# Editing a nanobody against a rhodanese-related sulfurtransferase

The target was a rhodanese-related sulfurtransferase from [Clostridium] aminophilum.

Target sequence: MNKEIFDQYLKLIKSGNPALLLDVRSSEEYGEYHLNGSVNIPLNQLKMKMPRDYPDMRLPIFVYCQSGYRAKEGAAILKEQGYWNVNSLGGLA

Starting nanobody binder, numbered sequentially rather than by an antibody scheme: QVQLVESGGGLVQVGGSLRLSCVVSGSISDILQMGWYRQAPGKRREMVADIFFNDTTDYAGSVKGRFTISRDNAKKTSYLQMNNVKPEDTGVYYCRLIGGKQYWGQGTQVTVSS

Predicted complex (target, then binder):
């Protein structure tokens, strides 16, 4: 987990600013445990659900997964979709 | 290996105060988040309070303004200060830790009596 980037997320939330903590793991992985405050949208559902549920492309998004690989992929997908403030946190491990 | 041990539970009167502690023992290198959950009989375990590595906190609405989470980084300890307790605060309180993976404590009973 990149703590410097995660600190940026936590500071936004502490100051009352909007930000999304996004868990791109499977729903089963999320159900076992996750960071409190996170929203789960599995990697393969990002293209469909993100514009539907989070249409504001200015929303800062902080992406994590278990090991970091899916977080990098998810961040790339979101940048391609027009989200201009997307940050990969890496993994929980 | 890694163990979380809760203490400080017991009987407390309505409107009273209680302080819970959770001590992390064993080797853990990177604590990301600690927290407290509670479970009443027949109910699901629910989040009460969280504290992150930078001391950012979050609370369930039902305890906001009454409970305070804190930590002592050097002692690897989390605290839950419970003030103005209510009957609905009765339950088993579990310490939770995210640090590489998830860890749970065994729980400590809190009983609020009128």
């Amino acid at each position: 987990m990149n703590k410097e980037i995660f600190d940026q997320y936590l500071k936004l939330i502490k100051s009352g600013n909007p930000a999304l903590l996004l868990d791109v793991r499977s729903s089963e992985e999320y159900g076992e445990y996750h960071l409190n405050g996170s929203v789960n949208i599995p990697l393969n559902q990002l293209k469909m659900k993100m514009p539907r549920d989070y249409p504001d492309m200015r929303l800062p998004i902080f992406v994590y997964c278990q090991s970091g690989y899916r977080a990098k992929e998810g961040a790339a997908i979101l940048k391609e979709q027009g989200y201009w403030n997307v940050n990969s946190l890496g993994g929980l491990a | 290996q890694v163990q979380l041990v809760e203490s400080g539970g017991g009987l407390v009167q309505v409107g009273g105060s209680l302080r819970l502690s959770c001590v992390v023992s064993g080797s853990i290198s990177d604590i990301l988040q600690m927290g407290w959950y509670r479970q009443a009989p027949g109910k699901r375990r629910e989040m009460v309070a969280d504290i992150f590595f930078n001391d950012t906190t979050d609370y369930a609405g039902s305890v906001k303004g009454r409970f305070t989470i804190s930590r002592d980084n050097a002692k690897k300890t989390s605290y839950l200060q419970m003030n103005n307790v209510k009957p609905e605060d009765t339950g088993v309180y579990y310490c939770r830790l995210i640090g590489g993976k998830q860890y749970w404590g065994q729980g400590t009973q809190v009983t609020v009596s009128s």

Every structure and effect described here was predicted by computation, and none was measured.

## Step 1: L32→N and K101→W

Predicted binding deteriorated sharply after L32→N and K101→W. In the parent sequence, L32 in the binder's CDR1 had packed against target M1, K3 and F6, while K101 in CDR3 only grazed target Y33. The variant could not be placed reliably and was dropped. A polar amide probably suited the M1 and F6 surface poorly, but the bulky tryptophan could also have contributed.

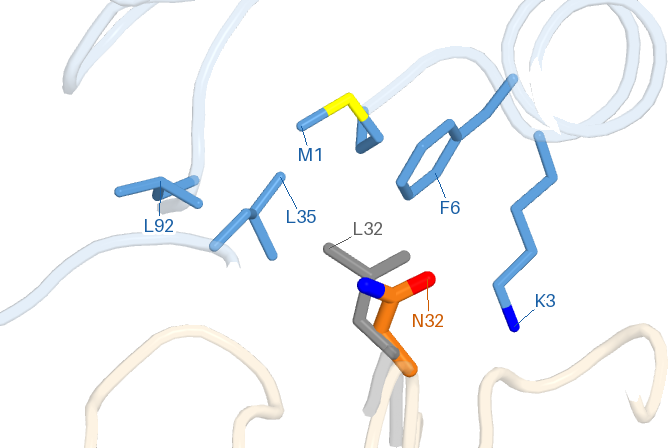
L32→N laid onto the parent's pose near target M1, K3 and F6, with the old side chain gray, the new one orange and target residues blue. Throughout, dashed lines are the polar contacts of just the one model drawn; only those that persist from model to model count as bonds in the text.

## Step 2: F52→Y and D58→F

In the computational screen, the CDR2 edits F52→Y and D58→F were predicted to strengthen binding. Tyrosine kept the packing of phenylalanine against target F6 and L10. D58 had lacked a steady partner, whereas F58 lay against target L10 and I13, although binder L32 lost contact with target K3, and binder N54 with target L10. Covering a hydrophobic helix face with a ring was a plausible gain, but this step could not separate the edits. Both entered the parent sequence.

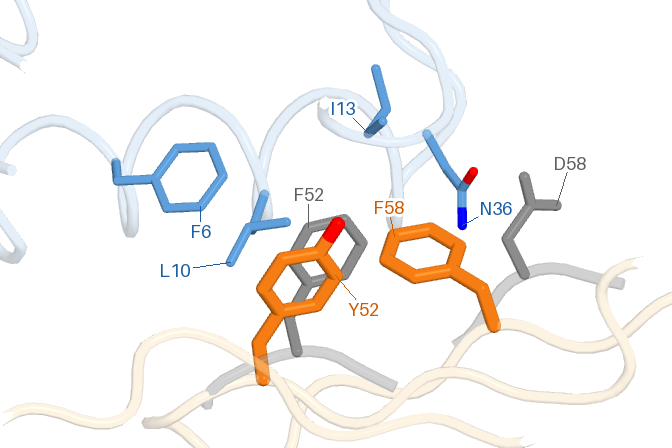
F52→Y and D58→F beside target F6, L10 and I13.

## Step 3: L32→V and F53→L

In terms of predicted binding, L32→V with F53→L was a large step backward from the parent sequence. Binder L32 had rested on target M1, F6 and L35, and F53 in CDR2 on target K3, F6 and D7. No dependable arrangement of the complex emerged. Both replacements were hydrophobic but smaller, suggesting that reach or shape mattered at one or both positions. Neither was kept.

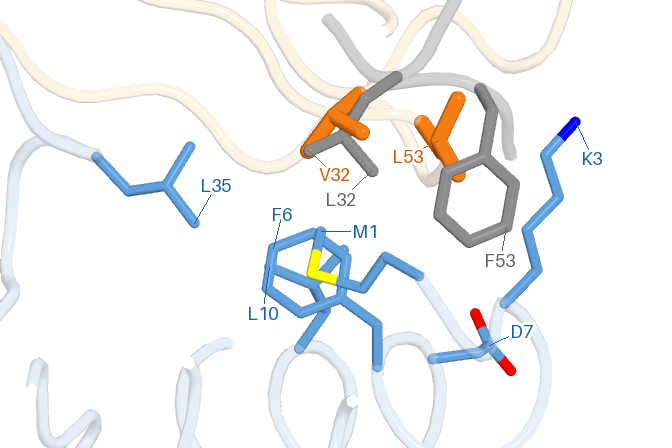
L32→V and F53→L among target M1, K3, F6, D7 and L35.

## Step 4: F53→D and G100→S

The modelled effect of F53→D and G100→S on target engagement was a steep reduction. Binder F53 had covered target K3, F6 and D7, while G100 in CDR3 merely brushed target Y33, Q66, L92 and A93. The variant's position was uncertain, and it was discarded. Aspartate removed a ring and may have brought negative charge near target D7, though the serine's share of the loss was unknown.

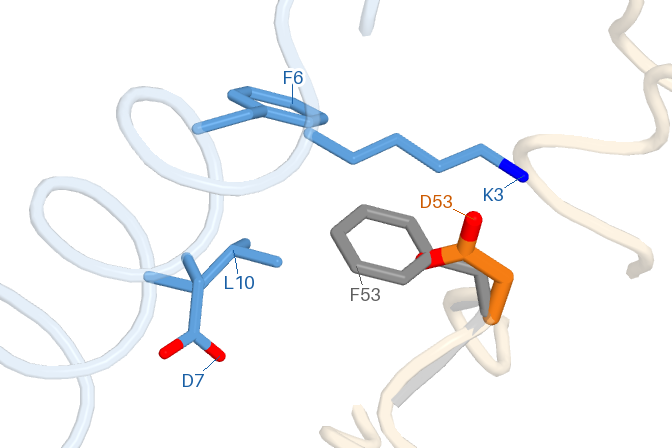
F53→D laid onto the parent's pose near target K3, F6, D7 and L10.

## Step 5: L32→E

Predicted binding fell steeply after L32→E, and the parent sequence stood. Leucine's packing against target M1, F6 and L35 gave way to a complex that could not be modelled with confidence. This single edit implicated binder position 32 directly. Burying a carboxylate among three nonpolar side chains would be costly, a likely reason for the result.

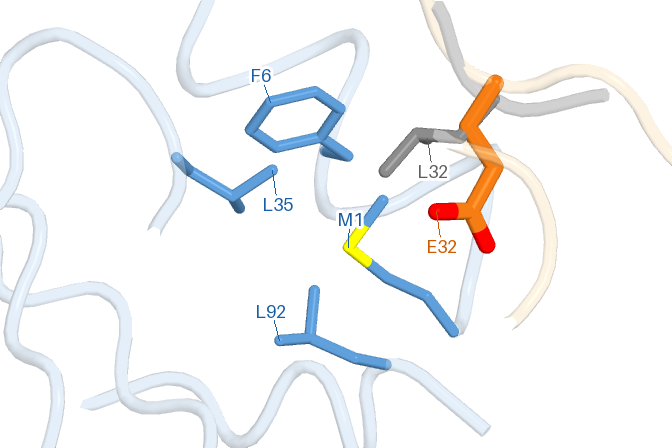
L32→E beside target M1, F6, L35 and L92.

## Step 6: L32→P and F58→I

L32→P together with F58→I was predicted to weaken binding greatly. The edits replaced the binder's leucine against target M1, F6 and L35 and its ring against target L10 and I13, and no trustworthy pose remained. Proline restricts the backbone and reaches less far than leucine, while isoleucine lacks a flat face. Either could have spoiled the fit, and both were dropped.

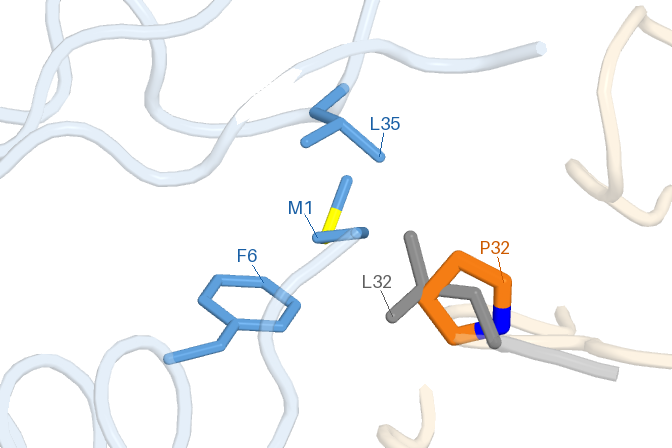
L32→P beside target M1, F6 and L35.

## Step 7: Y52→V

For predicted binding, Y52→V was a major setback and was not retained. Binder Y52 had packed against target F6 and L10, but with valine the nanobody found no well-defined placement. A short, branched side chain probably could not fill the space that the ring had occupied, even though it was hydrophobic.

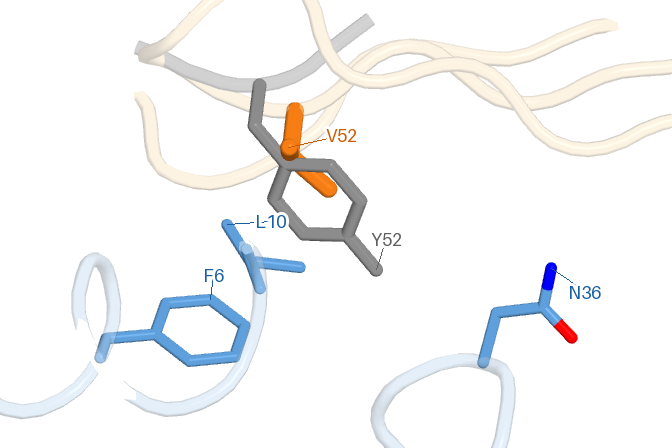
Y52→V near target F6, L10 and N36.

## Step 8: Q33→Y

The computed effect of Q33→Y on target engagement was a large improvement. Glutamine at this CDR1 position had hardly reached target N36. Tyrosine packed against target L35 and N36 and hydrogen bonded to the N36 backbone, while binder R96 in CDR3 gained its own hydrogen bond to N36. A ring with a polar tip seemed well matched to a loop offering both packing surface and free backbone groups. The edit joined the parent sequence.

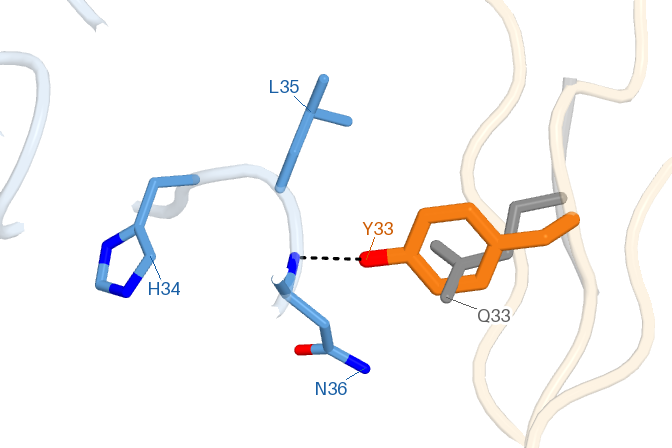
Q33→Y beside target H34, L35 and N36.

## Step 9: Q102→A

Predicted binding deteriorated greatly after Q102→A in CDR3, so glutamine stayed. Alanine still packed against target Y33, as glutamine had. The losses lay elsewhere: binder Y33 gave up its packing and hydrogen bond with target N36, and binder R96 also lost its bond to N36. The longer side chain may have helped seat the nanobody against this loop, though the contacts did not show how.

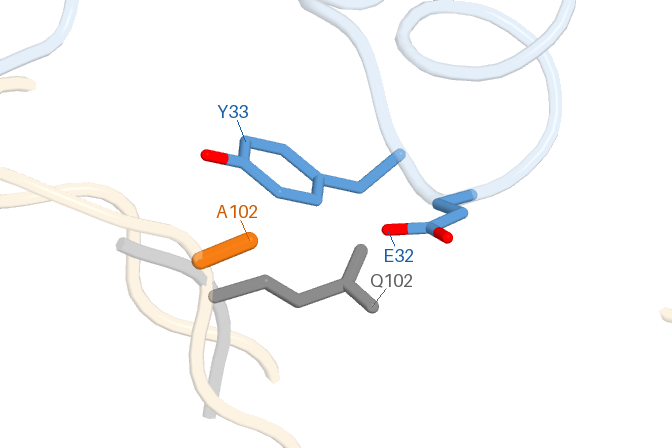
Q102→A near target E32 and Y33.

## Step 10: Y33→N and T57→E

In the screen, Y33→N with T57→E was predicted to weaken binding. Binder Y33 had packed on target L35 and N36 and bonded to the N36 backbone. Asparagine made no lasting contact, and the bond from binder R96 to target N36 vanished. In CDR2, E57 preserved the hydrogen bond of T57 to target K14, which used the binder's backbone. The contacts pointed toward position 33 without proving it responsible, and both edits were set aside.

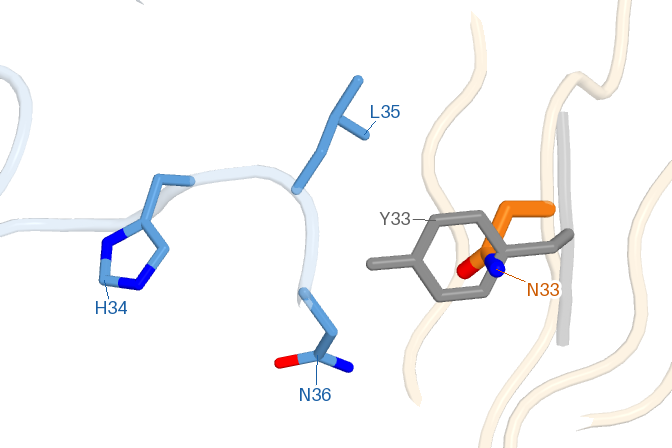
Y33→N beside target H34, L35 and N36.

## Step 11: Y52→H

In terms of predicted binding, Y52→H was a step backward and was not adopted. Histidine packed against target F6 and L10 just as tyrosine had, so the contacts alone did not explain the decline. Its smaller, more polar ring may have covered these hydrophobic residues less well, while still preserving a fit that valine could not.

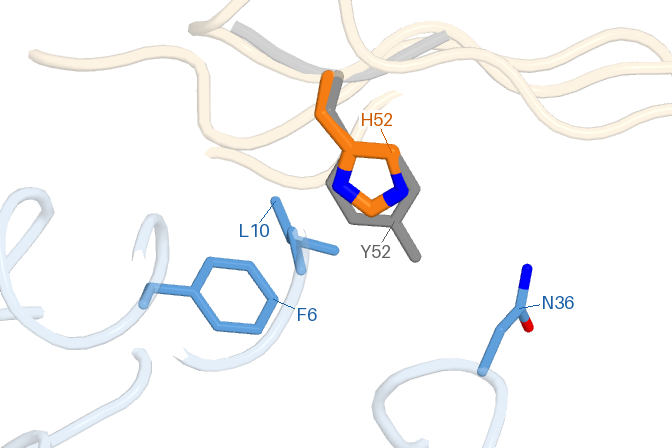
Y52→H near target F6, L10 and N36.

## Step 12: F58→W and I98→L

Modelled target engagement was greatly reduced by F58→W and I98→L. Binder F58 had lain across target L10, I13 and K14, and I98 in CDR3 against target Y33. Although both edits looked conservative, the variant had no reliable binding geometry and was abandoned. The larger ring might have crowded the helix, or the shifted branch of leucine might have disturbed CDR3 packing.

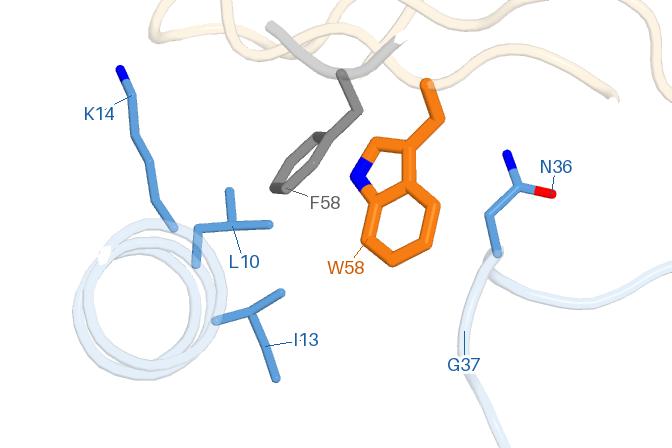
F58→W near target L10, I13, K14 and N36.

## Step 13: K101→G

Predicted binding improved after K101→G, which became part of the parent sequence. Binder K101 had only skimmed target Y33, and glycine made similarly faint contact with target Y33 and L92. No substantial new interaction accounted for the gain. Removing a long charged side chain, or letting CDR3 turn more freely, may have helped the loop settle.

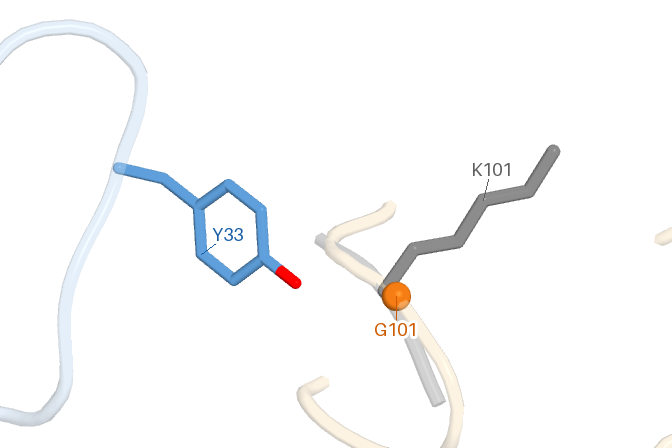
K101→G near target Y33.

## Step 14: G101→E

G101→E was predicted to weaken binding, and glycine was retained. Glutamate still grazed target Y33 but no longer L92, and binder T56 in CDR2 lost its packing against target L10. Since lysine and glutamate both trailed glycine, the sign of the charge seemed less important than small size or backbone freedom.

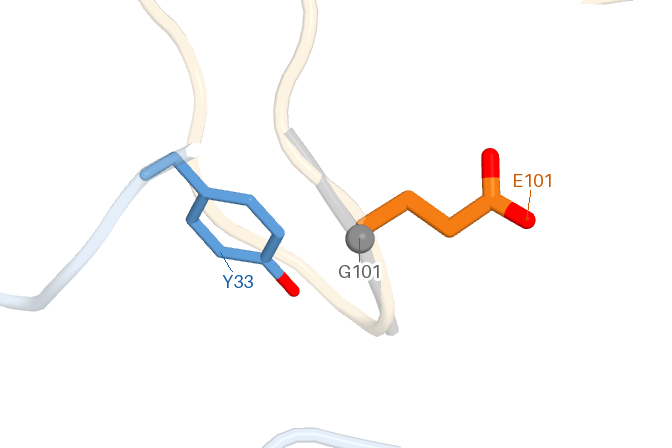
G101→E near target Y33.

## Step 15: G100→F

For predicted binding, G100→F was a large loss relative to the parent sequence, which remained unchanged. Binder G100 had lightly touched target L92 and A93. Phenylalanine packed against A93, but binder T56 came away from target L10. An added contact was therefore no guarantee of a gain. This CDR3 position may have needed the flexibility or compactness of glycine.

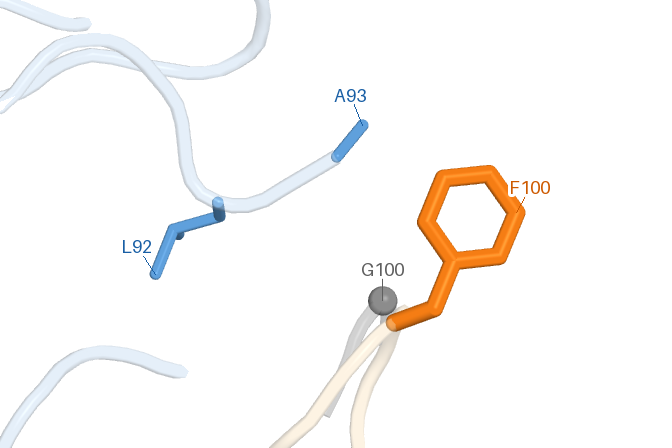
G100→F beside target L92 and A93.

## Step 16: Y52→F

The computed effect of Y52→F, a return to the starting residue, was reduced target engagement, so tyrosine stayed. Phenylalanine kept the packing against target F6 and L10, yet binder Y33 stopped packing on target N36, and binder T56 on target L10. Removing only the hydroxyl showed that tyrosine was favored in this background. It may have helped position its neighbors, although no hydrogen bond from it to the target was evident.

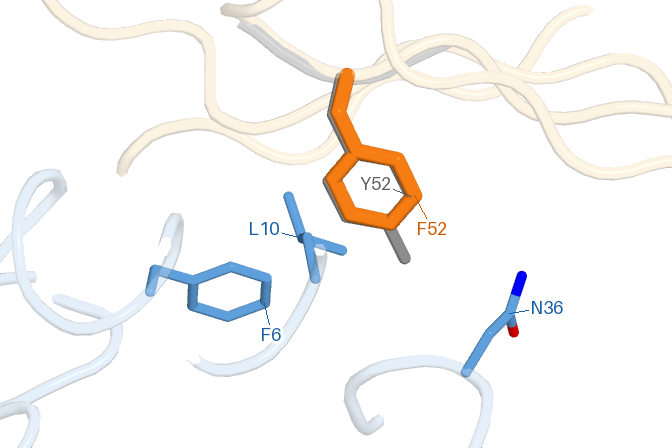
Y52→F near target F6, L10 and N36.

## Step 17: Y52→N

Predicted binding dropped sharply after Y52→N, and the edit was discarded. Without the binder's ring against target F6 and L10, the complex could not be assembled convincingly. Asparagine thus resembled valine, whereas histidine and phenylalanine had kept the packing at a smaller cost. The series suggested that an aromatic ring mattered most here, with tyrosine the best of those tried.

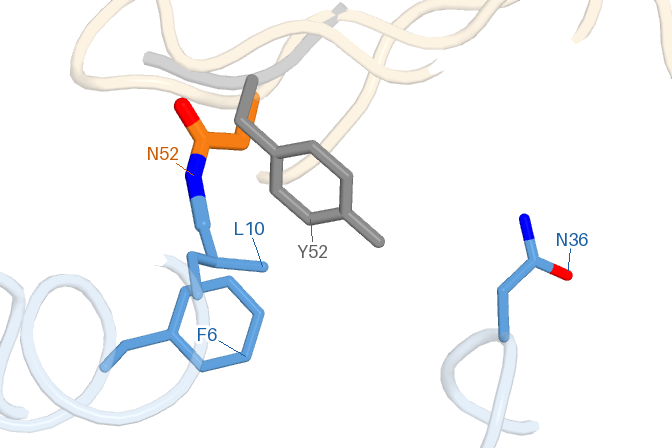
Y52→N near target F6, L10 and N36.

## Step 18: Y33→N

Y33→N, this time alone, was predicted to weaken binding and was not carried forward. The binder again lost this residue's packing on target L35 and N36, its hydrogen bond to the N36 backbone, and the bond from binder R96 to N36. The edit was thus enough to cause a decline without T57→E. Like the original glutamine, asparagine offered an amide but apparently lacked the shape to engage the loop.

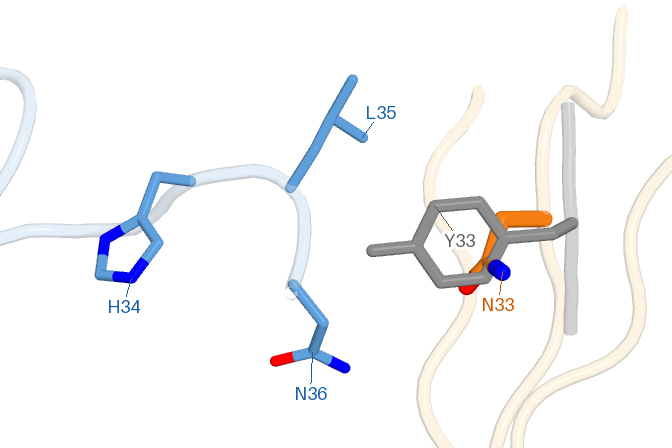
Y33→N beside target H34, L35 and N36.

## Step 19: D50→S

In terms of predicted binding, D50→S in CDR2 was a long step backward and was not kept. Binder D50 had hydrogen bonded to target N36, whereas serine made no stable contact. Binder Y33 also lost its packing and bond with N36, and binder L32 lost contact with target L35. Serine was probably too short to replace a carboxylate that helped hold this part of the interface together.

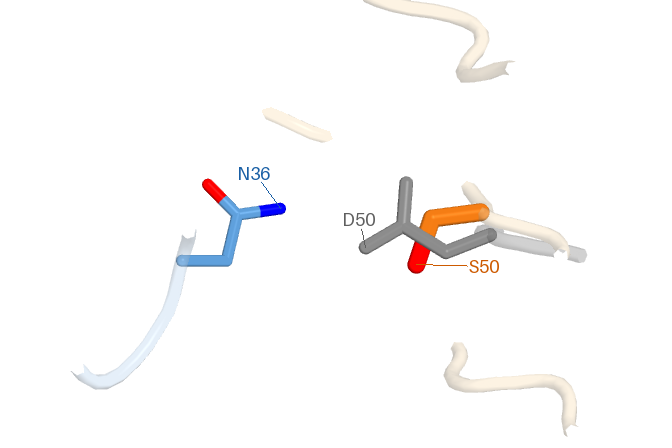
D50→S beside target N36.

## The resulting design and what the target favored

The best design was the parent sequence established in step 13, carrying Q33→Y, F52→Y, D58→F and K101→G. It had a confidently modelled interface and was predicted to bind far better than the starting nanobody.

Final sequence: QVQLVESGGGLVQVGGSLRLSCVVSGSISDILYMGWYRQAPGKRREMVADIYFNDTTFYAGSVKGRFTISRDNAKKTSYLQMNNVKPEDTGVYYCRLIGGGQYWGQGTQVTVSS

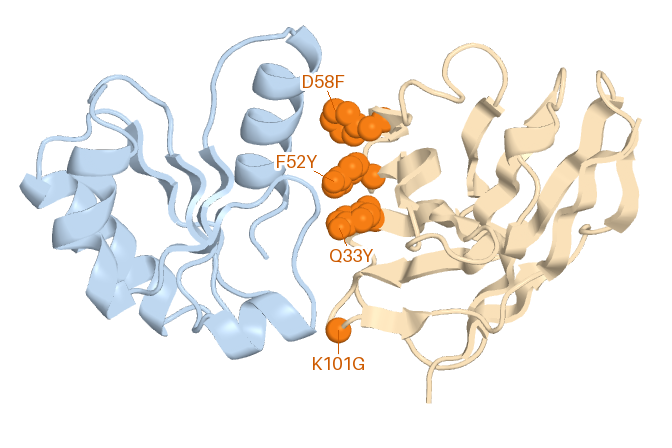
The whole final complex, with the target pale blue, the binder pale orange and the side chains that differ from the start as orange spheres.

On the target's helical face at F6, L10 and I13, the predictions favored aromatic cover from binder Y52, F53 and F58, with L32 lying against target M1, F6 and L35. The evidence was clearest for tyrosine at 52 and against glutamate at 32, since positions 53 and 58 were edited only in pairs. Polar contacts bordered this patch: a salt bridge from binder D30 to target K3, a hydrogen bond from binder N54 to target D7, and bonds from the backbones of binder I31 and T57 to target K3 and K14, respectively.

On the target loop from Y33 to N36, the predictions favored packing combined with hydrogen bonds. Target N36 was the hub, bonded by binder Y33, D50, R96 and framework Y37, and single edits supported the tyrosine at 33 and the aspartate at 50. Binder R96 also bonded to the backbone of target H34, while binder I98 and Q102 packed against target Y33. Between these two CDR3 residues, glycine fared best at both 100 and 101.

Within the binder, the predictions argued against charge at 32, losing the ring at 52, shortening the side chains at 33, 50 or 102, and adding bulk at 100 or 101. Overall, they favored rings on the target's helix, a preserved hydrogen bond network around its N36, and a compact CDR3 turn.